Q: The target is a bacterial DUF4440 domain-containing protein.

Target sequence: MKFMTIRSFHTLLLGLGLLAASTPLSAQTPDAQVRAAVERYNAAFTTRDLPTLKALLAEDIVLYEHSVRNIGLADVWENHLRPEVEAFENTTARFTNVRVTSTPEMALVTREYAIHATMKGKPIDAQGNETMVWVRRDSRWVVTHIHYSHPCPRPAPAQ

Starting minibinder: MLLAVIKEYAKDIEKNPKLAYFYLRVMYFQMVRAANDDDDDDLDEEEYAEAFEILERMYEKFGRR

Predicted structure:
């Protein structure tokens, strides 16, 4: 007569895993996080929130506009974005055809823009295409590359 | 109106050449607006041509980065 009593104790470990499965609704996908960062960028630009706008720029940011370049945060800030935001009054912006392609660490954003403002009492209308590259650094999304273009003025008629 | 505005921005470039690129962008916006505004049938082509020449000269002199 032989019988063996072997008991398995594996069941206890599974119960603890279920209690820890709750995830806050505030957790966002990379896509949602990037869209929120882009909206903060847009709002900071149109409301002239310079501290917020600057904080969204990567230290190594590159900005291209047609054949013109700004390289690095100091150049982009001092020679492009800050003068523009300070000079533009009553700014409104519309963005269309917005596309975000993201990973947990990097995103490509493409869009069409139309910006209206005044500067020294004169209308500013700027419209065109924009590409942005966002990266996640230190648990924040910052923009590392902006490229945009808009129509060039037609040549003057031959005389 | 267009020519006076372009001349003003050209003077701004001469006063602060480190911001030339910013003012050149604004001049571009003004030229495009003038050329493409369907509500402005009174565009003076001689004025446009003079403004365009100023923009081209300022870009050539100051627009490199």
């Amino acid at each position: 007569m032989k019988f063996m009593t072997i008991r398995s104790f594996h069941t206890l470990l599974l119960g603890l895993g279920l209690l820890a499965a709750s995830t806050p609704l505030s957790a966002q996908t990379p896509d949602a996080q990037v869209r929120a960062a882009v909206e903060r960028y847009n709002a900071a630009f149109t409301t002239r929130d310079l501290p917020t706008l600057k904080a969204l720029l990567a230290e190594d940011i590159v900005l291209y506009e047609h054949s013109v370049r700004n390289i690095g945060l100091a150049d982009v800030w001092e020679n492009h974005l800050r003068p523009e935001v300070e000079a533009f009054e009553n700014t409104t912006a519309r963005f269309t055809n917005v596309r975000v392609t993201s990973t947990p660490e990097m995103a490509l954003v493409t869009r069409e823009y139309a910006i209206h403002a005044t500067m020294k009492g004169k209308p500013i209308d700027a419209q065109g295409n924009e590409t942005m590259v966002w990266v996640r650094r230190d648990s924040r999304w910052v923009v590392t590359h902006i490229h945009y273009s808009h129509p060039c003025p037609r040549p003057a008629p031959a005389q | 109106m267009l020519l006076a505005v372009i001349k003003e921005y050209a003077k701004d470039i001469e006063k602060n050449p480190k911001l030339a690129y910013f003012y050149l962008r604004v001049m571009y916006f003004q030229m495009v607006r003038a050329a493409n505004d369907d509500d402005d049938d009174d565009l003076d082509e001689e004025e446009y041509a003079e403004a365009f020449e100023i923009l081209e000269r300022m870009y050539e002199k100051f627009g490199r980065r």

A: All structures and outcomes here come from a computer model, so they are plausible predictions that no experiment has checked.

Q: The first round is Y9F. In helix 1 of the binder, Tyr9 only grazes the target's Met119, Lys120 and Lys122. What happens?

A: The substitution is predicted to be harmless, but no gain, so the starting design remains the baseline. Phe9 rests against Lys122, and the missing hydroxyl apparently contributes little.

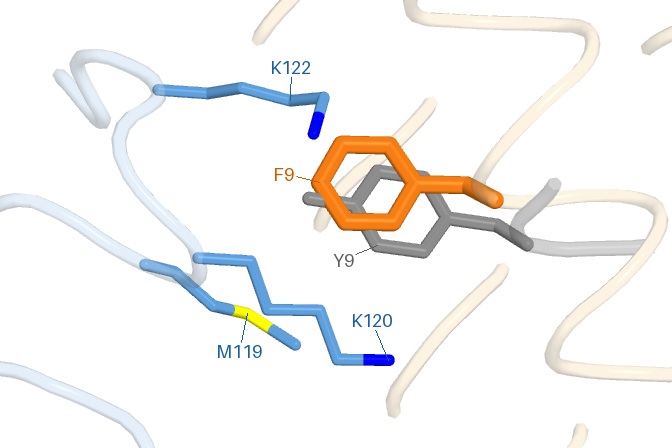
Y9F beside target Met119, Lys120 and Lys122, with the old side chain gray, the new one orange and target residues blue. These views use one predicted model apiece and draw its polar contacts as dashes; some don't hold up in repeat predictions, and the text doesn't count them.

Q: What about F22S? Phe22, in helix 2, lies against the target's Pro83, Glu84, Ala87 and Met119.

A: The predicted effect is negative, and Phe22 stays. The model cannot place this variant with confidence. Small, polar serine probably leaves a largely hydrophobic patch uncovered.

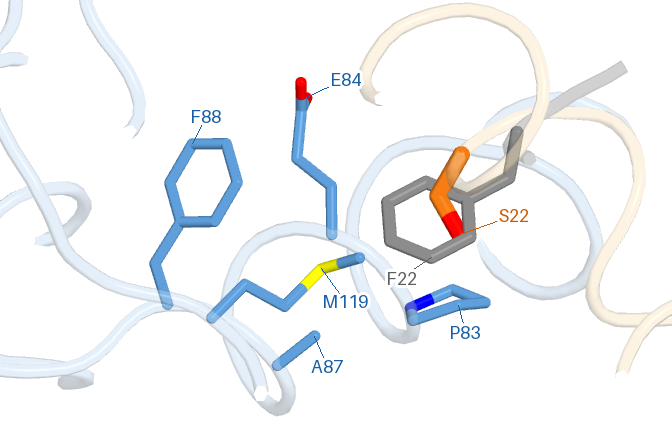
F22S with target Pro83, Glu84, Ala87, Phe88 and Met119.

Q: Glu8, in helix 1, forms a salt bridge with target Lys122. How does E8Y fare?

A: It is expected to be a much weaker binder and is dropped. No reliable pose emerges. Tyrosine removes the negative charge facing a lysine-bearing stretch of the target, which may explain the loss.

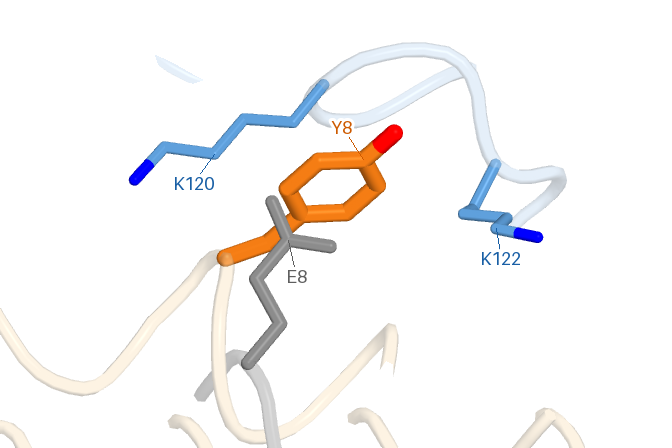
E8Y with target Lys120 and Lys122.

Q: And Y23D, where the helix 2 tyrosine leans on target Met119?

A: The modelled interface deteriorates, so Tyr23 is kept. The binder's placement becomes uncertain, plausibly because a short, charged aspartate is a poor partner for a nonpolar methionine.

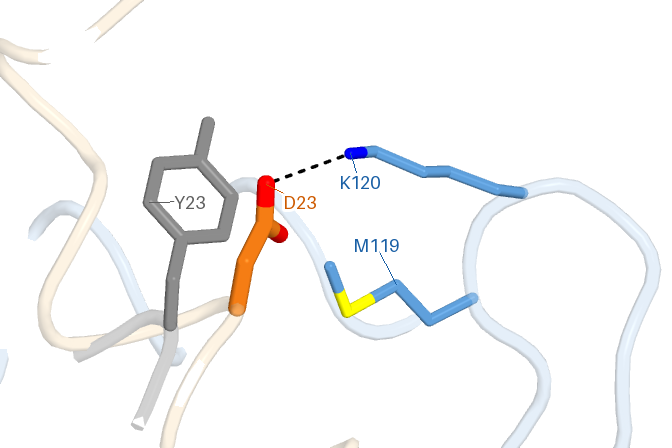
Y23D with target Met119 and Lys120.

Q: In helix 3, Phe52 covers the target's Pro153, Pro155 and Ala156. What does F52E do?

A: It is predicted to be harmful and is set aside. There is no trustworthy pose to inspect, but proline rings pack well against aromatic faces, and glutamate likely cannot stand in.

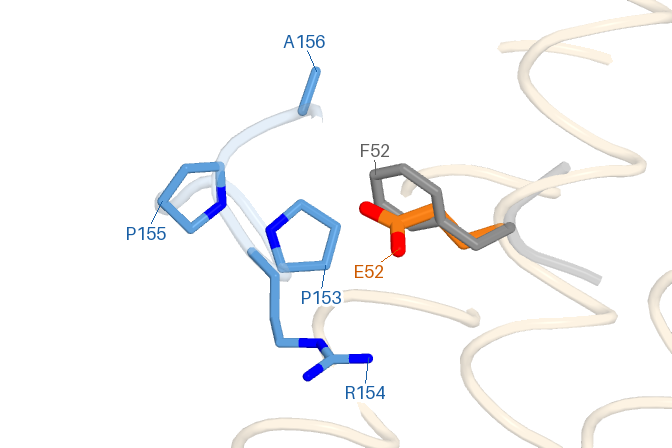
F52E with target Pro153, Arg154, Pro155 and Ala156.

Q: Next is D12L+R25K+V26E+R65L. Binder Asp12 pairs with target Lys120, and binder Arg65, in the tail, with Asp75. In helix 2, Arg25 bridges the target's Glu65 and Glu84 and hydrogen-bonds to His80, while Val26 touches Met119.

A: The predicted effect is negative, and none is adopted. The model finds no convincing docking. Removing charge partners and putting an acid beside methionine could both hurt, but their shares cannot be separated here.

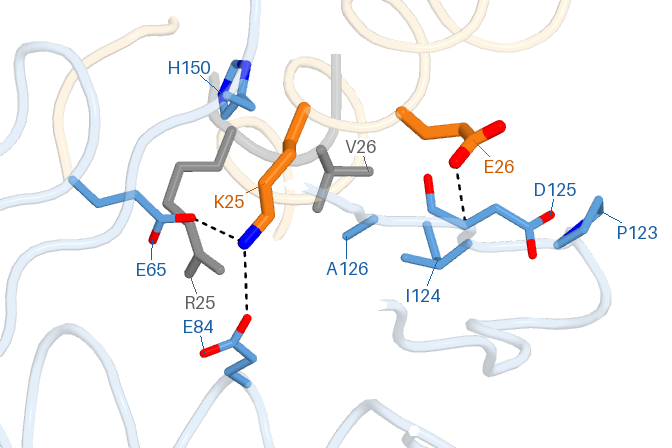
R25K and V26E with target Glu65, Glu84, Pro123 to Ala126 and His150.

Q: What about Y9G+L43Q+F52L+L55N? Binder Tyr9 is the lightly engaged residue near target Lys122, and Phe52 covers the prolines. Leu43, in a loop, brushes target Arg154, and Leu55, in helix 3, brushes Pro153.

A: This variant is expected to be a weaker binder, so the baseline holds. Its position on the target is unresolved. Glycine and asparagine may destabilize the helices, and the ring at 52 is gone, though no single cause is established.

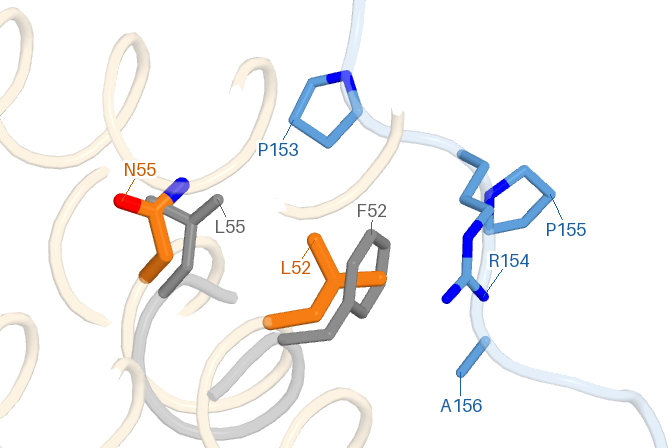
F52L and L55N with target Pro153, Arg154, Pro155 and Ala156.

Q: Now Y21L+E45L+Y48Q+G63I. Tyr21, in helix 2, hydrogen-bonds to target Glu65 and touches Val68 and His80. In helix 3, Glu45 pairs with target Arg154, while Tyr48 bonds to that arginine's backbone and lies against it and Ala156. Gly63, in the tail, has no lasting contact.

A: The modelled interface deteriorates, and the set is discarded. No dependable pose results. Changing both partners of Arg154 is one possible reason, but neither is tested alone.

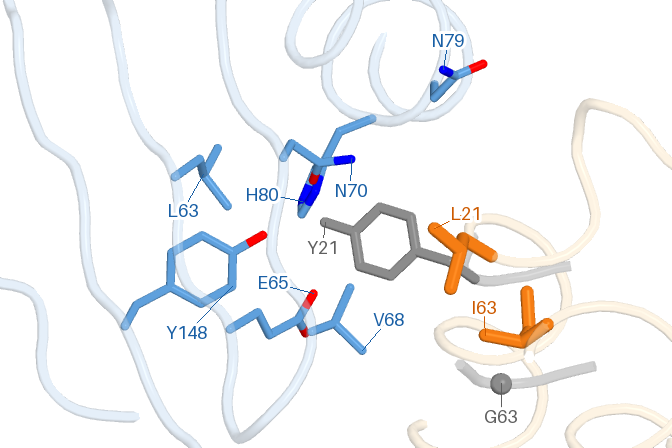
Y21L and G63I with target residues including Glu65, Val68, Asn70 and His80.

Q: How about Y21W+F22Y+F29L+E45S? Binder Tyr21 meets target Glu65, Val68 and His80, Phe22 fills the Pro83 patch, and Glu45 pairs with Arg154. Phe29, in helix 2, sits on target Ala126 and His150.

A: Together they are predicted to be harmful and are not kept. The model is unsure where the binder sits. Added bulk at 21 and 22, a smaller residue at 29 or the lost charge could each contribute.

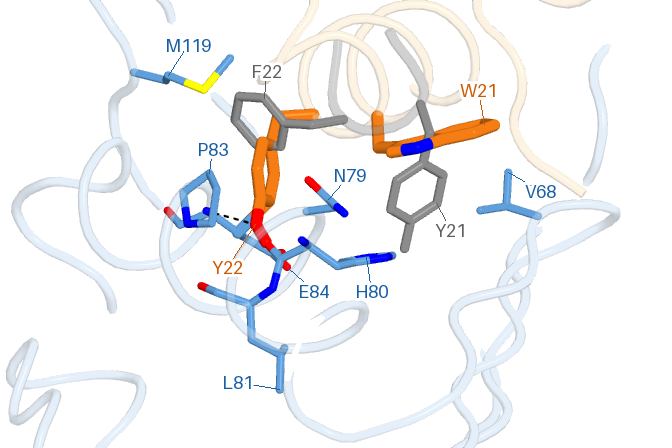
F22Y and Y21W with target residues including Val68, His80, Pro83, Glu84 and Met119.

Q: Then F22Y+R33K+A49P+R65T. Besides Phe22 on the Pro83 patch, this changes helix 2's Arg33, which touches target Pro123 and pairs with Asp125. Binder Ala49 just reaches target Ala156, and Arg65 pairs with Asp75.

A: The predicted effect is strongly negative, leaving the baseline unchanged. No credible complex forms in the model. Proline inside helix 3 is a natural suspect because it interrupts backbone hydrogen bonding, but the other substitutions may share the blame.

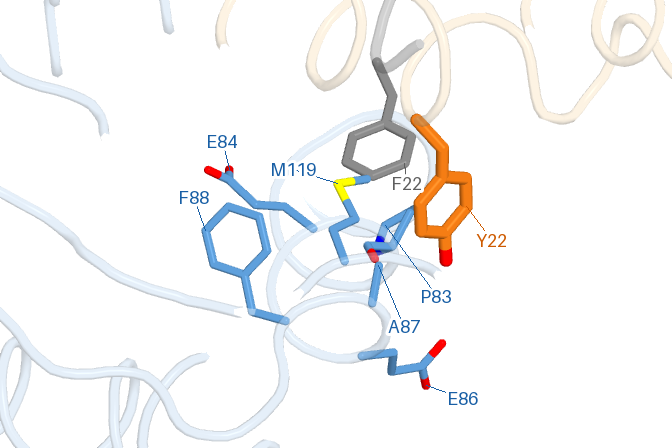
F22Y with target residues including Pro83, Glu84, Ala87 and Met119.

Q: Y21R+F22R+Y23F+R25W all fall in helix 2. Tyr21 and Arg25 engage the target's Glu65 and His80, Arg25 also pairs with Glu84, Phe22 lies on Pro83, and both Phe22 and Tyr23 touch Met119. What follows?

A: The modelled interface deteriorates sharply, and the set is dropped. The pose is too uncertain to read. A charge on the hydrophobic patch and a bulky ring beside the glutamates may both be mismatches.

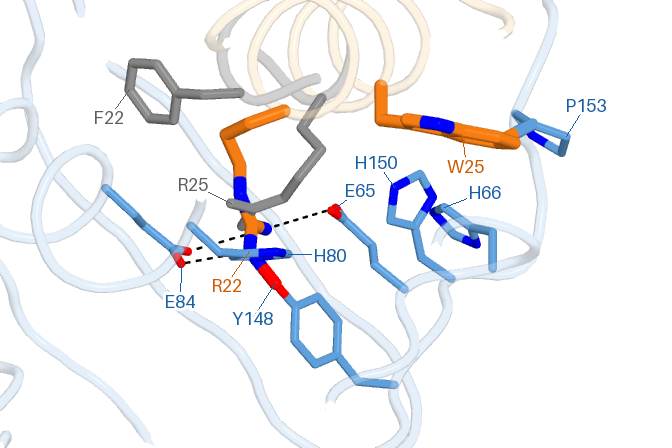
F22R and R25W with target residues including Glu65, His80, Glu84 and His150.

Q: What does D12L do alone? Asp12, in helix 1, has a salt bridge to target Lys120.

A: It is expected to be a weaker binder, so Asp12 stays. The model cannot settle on a placement. As with Glu8, losing an acid that faces these lysines appears costly.

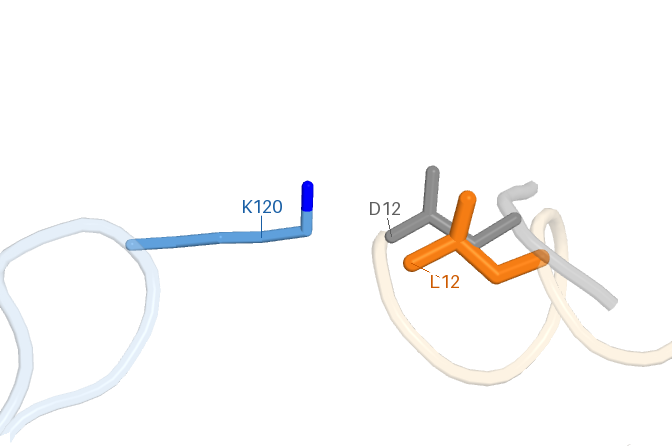
D12L with target Lys120.

Q: And R25H, replacing the binder arginine that holds the target's Glu65, Glu84 and His80?

A: The predicted effect is neutral, and the baseline keeps Arg25. His25 hydrogen-bonds to the side chain and backbone of target Glu65 and touches Val68. Binder Leu19 gains contact with Asn79 and Tyr21 with Arg69, while Phe22 leaves Ala87. These new contacts may offset the lost salt bridges.

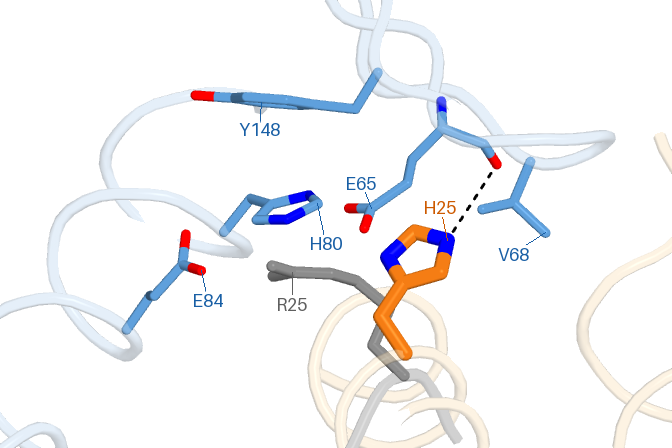
R25H with target Glu65, Val68, His80, Glu84 and Tyr148.

Q: What about Y21R by itself, where the binder tyrosine bonds to target Glu65 and rests on Val68 and His80?

A: It is predicted to be harmless, though no better, and is not adopted. Arg21 merely skims the target's Val68, Arg69 and Asn70. The tyrosine seems dispensable, although the contacts do not explain why losing it costs nothing.

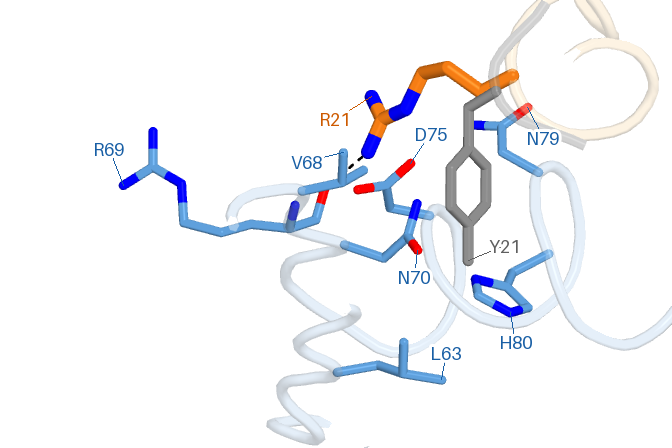
Y21R with target residues including Val68, Arg69, Asn70 and His80.

Q: E8D shortens the binder acid that pairs with target Lys122. How does that go?

A: The modelled interface holds about level, so Glu8 stays. Asp8 pairs with Lys120 instead, binder Tyr9 settles on Met119, and Val32 loses Pro151. Compared with E8Y, this suggests that the charge matters more than which lysine receives it.

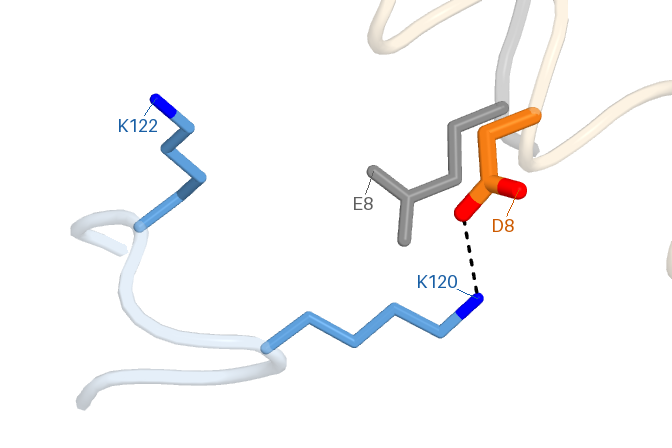
E8D with target Lys120 and Lys122.

Q: Now F22L, at the binder phenylalanine against target Pro83, Glu84, Ala87 and Met119.

A: This is predicted to be helpful and becomes the baseline. Leu22 keeps those contacts except Ala87. Binder Tyr23 now reaches Lys120, Val26 reaches Ile124 and Arg64 reaches Val68, although Arg25 loses its hydrogen bond to His80. Unlike serine, leucine preserves hydrophobic cover, and being smaller than phenylalanine it may let its neighbors sit closer.

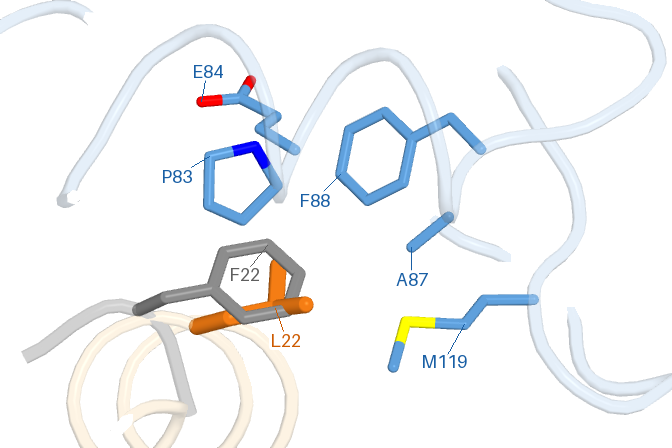
F22L with target Pro83, Glu84, Ala87, Phe88 and Met119.

Q: On that baseline, what does Y21V do? Binder Tyr21 still bonds to target Glu65 and touches Val68 and His80.

A: The predicted effect is negative, so the F22L design stands. Val21 keeps Val68 and His80 but cannot bond to Glu65. Binder Arg25 regains its His80 bond, while Arg64 loses Val68. Since arginine is tolerated without that Glu65 bond, the trouble may be valine's short, nonpolar side chain or its poorer fit in a helix.

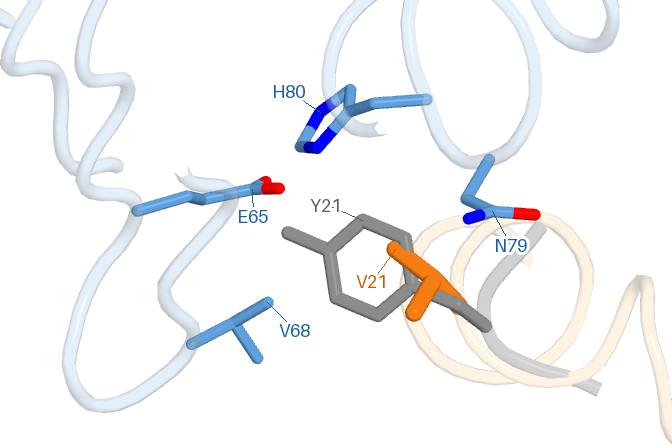
Y21V with target Glu65, Val68, Asn79 and His80.

Q: And Y21Q, replacing the same tyrosine beside the target's Glu65, Val68 and His80?

A: The modelled interface improves, making F22L+Y21Q the baseline. Gln21 hydrogen-bonds to target Asn70 and His80, and binder Arg25 recovers its own bond to His80. That recovery also occurs with valine, so the likelier benefit is glutamine's amide, which can both donate and accept hydrogen bonds.

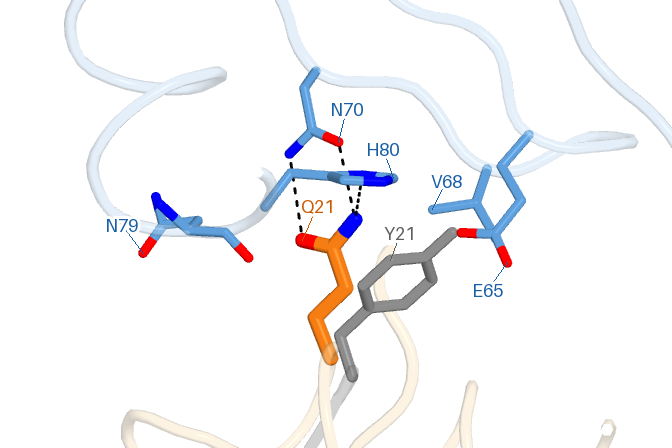
Y21Q with target Glu65, Val68, Asn70, Asn79 and His80.

Q: What about V5T+Y9F+Y28E+F52Y? In this baseline, helix 1's Val5 and Tyr9 lean on target Lys122. Tyr28, in helix 2, touches His150 and Pro153, and Phe52 covers Pro153, Pro155 and Ala156.

A: The result is expected to be a stronger binder, and all four substitutions carry forward. Thr5 and Phe9 stay on Lys122, Glu28 keeps only Pro153, and Tyr52 adds Arg154, which binder Ala35 no longer touches. Keeping a ring over the prolines while extending its reach may help, but no substitution can be credited alone. Y9F by itself is neutral in the starting design.

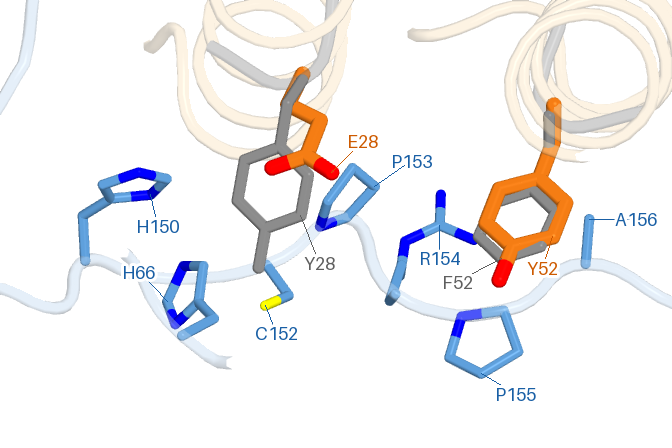
F52Y and Y28E with target residues including His150, Pro153, Arg154, Pro155 and Ala156.

Q: Which design is best overall?

A: The one with V5T+Y9F+Y21Q+F22L+Y28E+F52Y. It is predicted to be a much stronger binder than the start, with a confidently modelled interface.

Final sequence: MLLATIKEFAKDIEKNPKLAQLYLRVMEFQMVRAANDDDDDDLDEEEYAEAYEILERMYEKFGRR

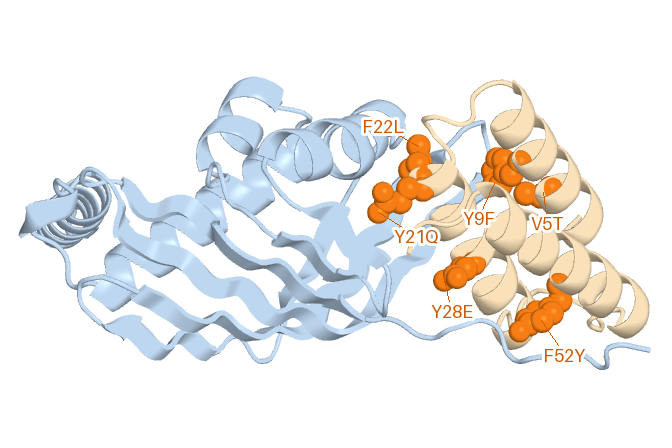
The whole final complex, with the target pale blue, the binder pale orange and side chains that differ from the start as orange spheres.

Q: What does this target want from a binder?

A: The predictions favor a hydrophobic center with polar partners around it. On helix 2, they favor leucine at 22 against target Pro83 and Met119, with Tyr23 and Val26 also covering that methionine. Position 21 does best with glutamine bonding to Asn70 and His80, and 25 accepts arginine or histidine facing Glu65. On helix 1, they favor acids at 8 and 12 opposite Lys120 and Lys122. On helix 3, they favor an aromatic ring at 52 over Pro153 and Pro155.

The final model also rests binder Phe29 on His150 and Val32 on Pro151 to Pro153, pairs Arg33 with Asp125 and Arg64 with Asp75, and holds Arg154 with Glu45 and Tyr48. None of these binder positions is tested alone.

The predictions argue against serine at 22, acids at 23 or 52, valine at 21, and trading the acids at 8 and 12 for bulky, uncharged side chains.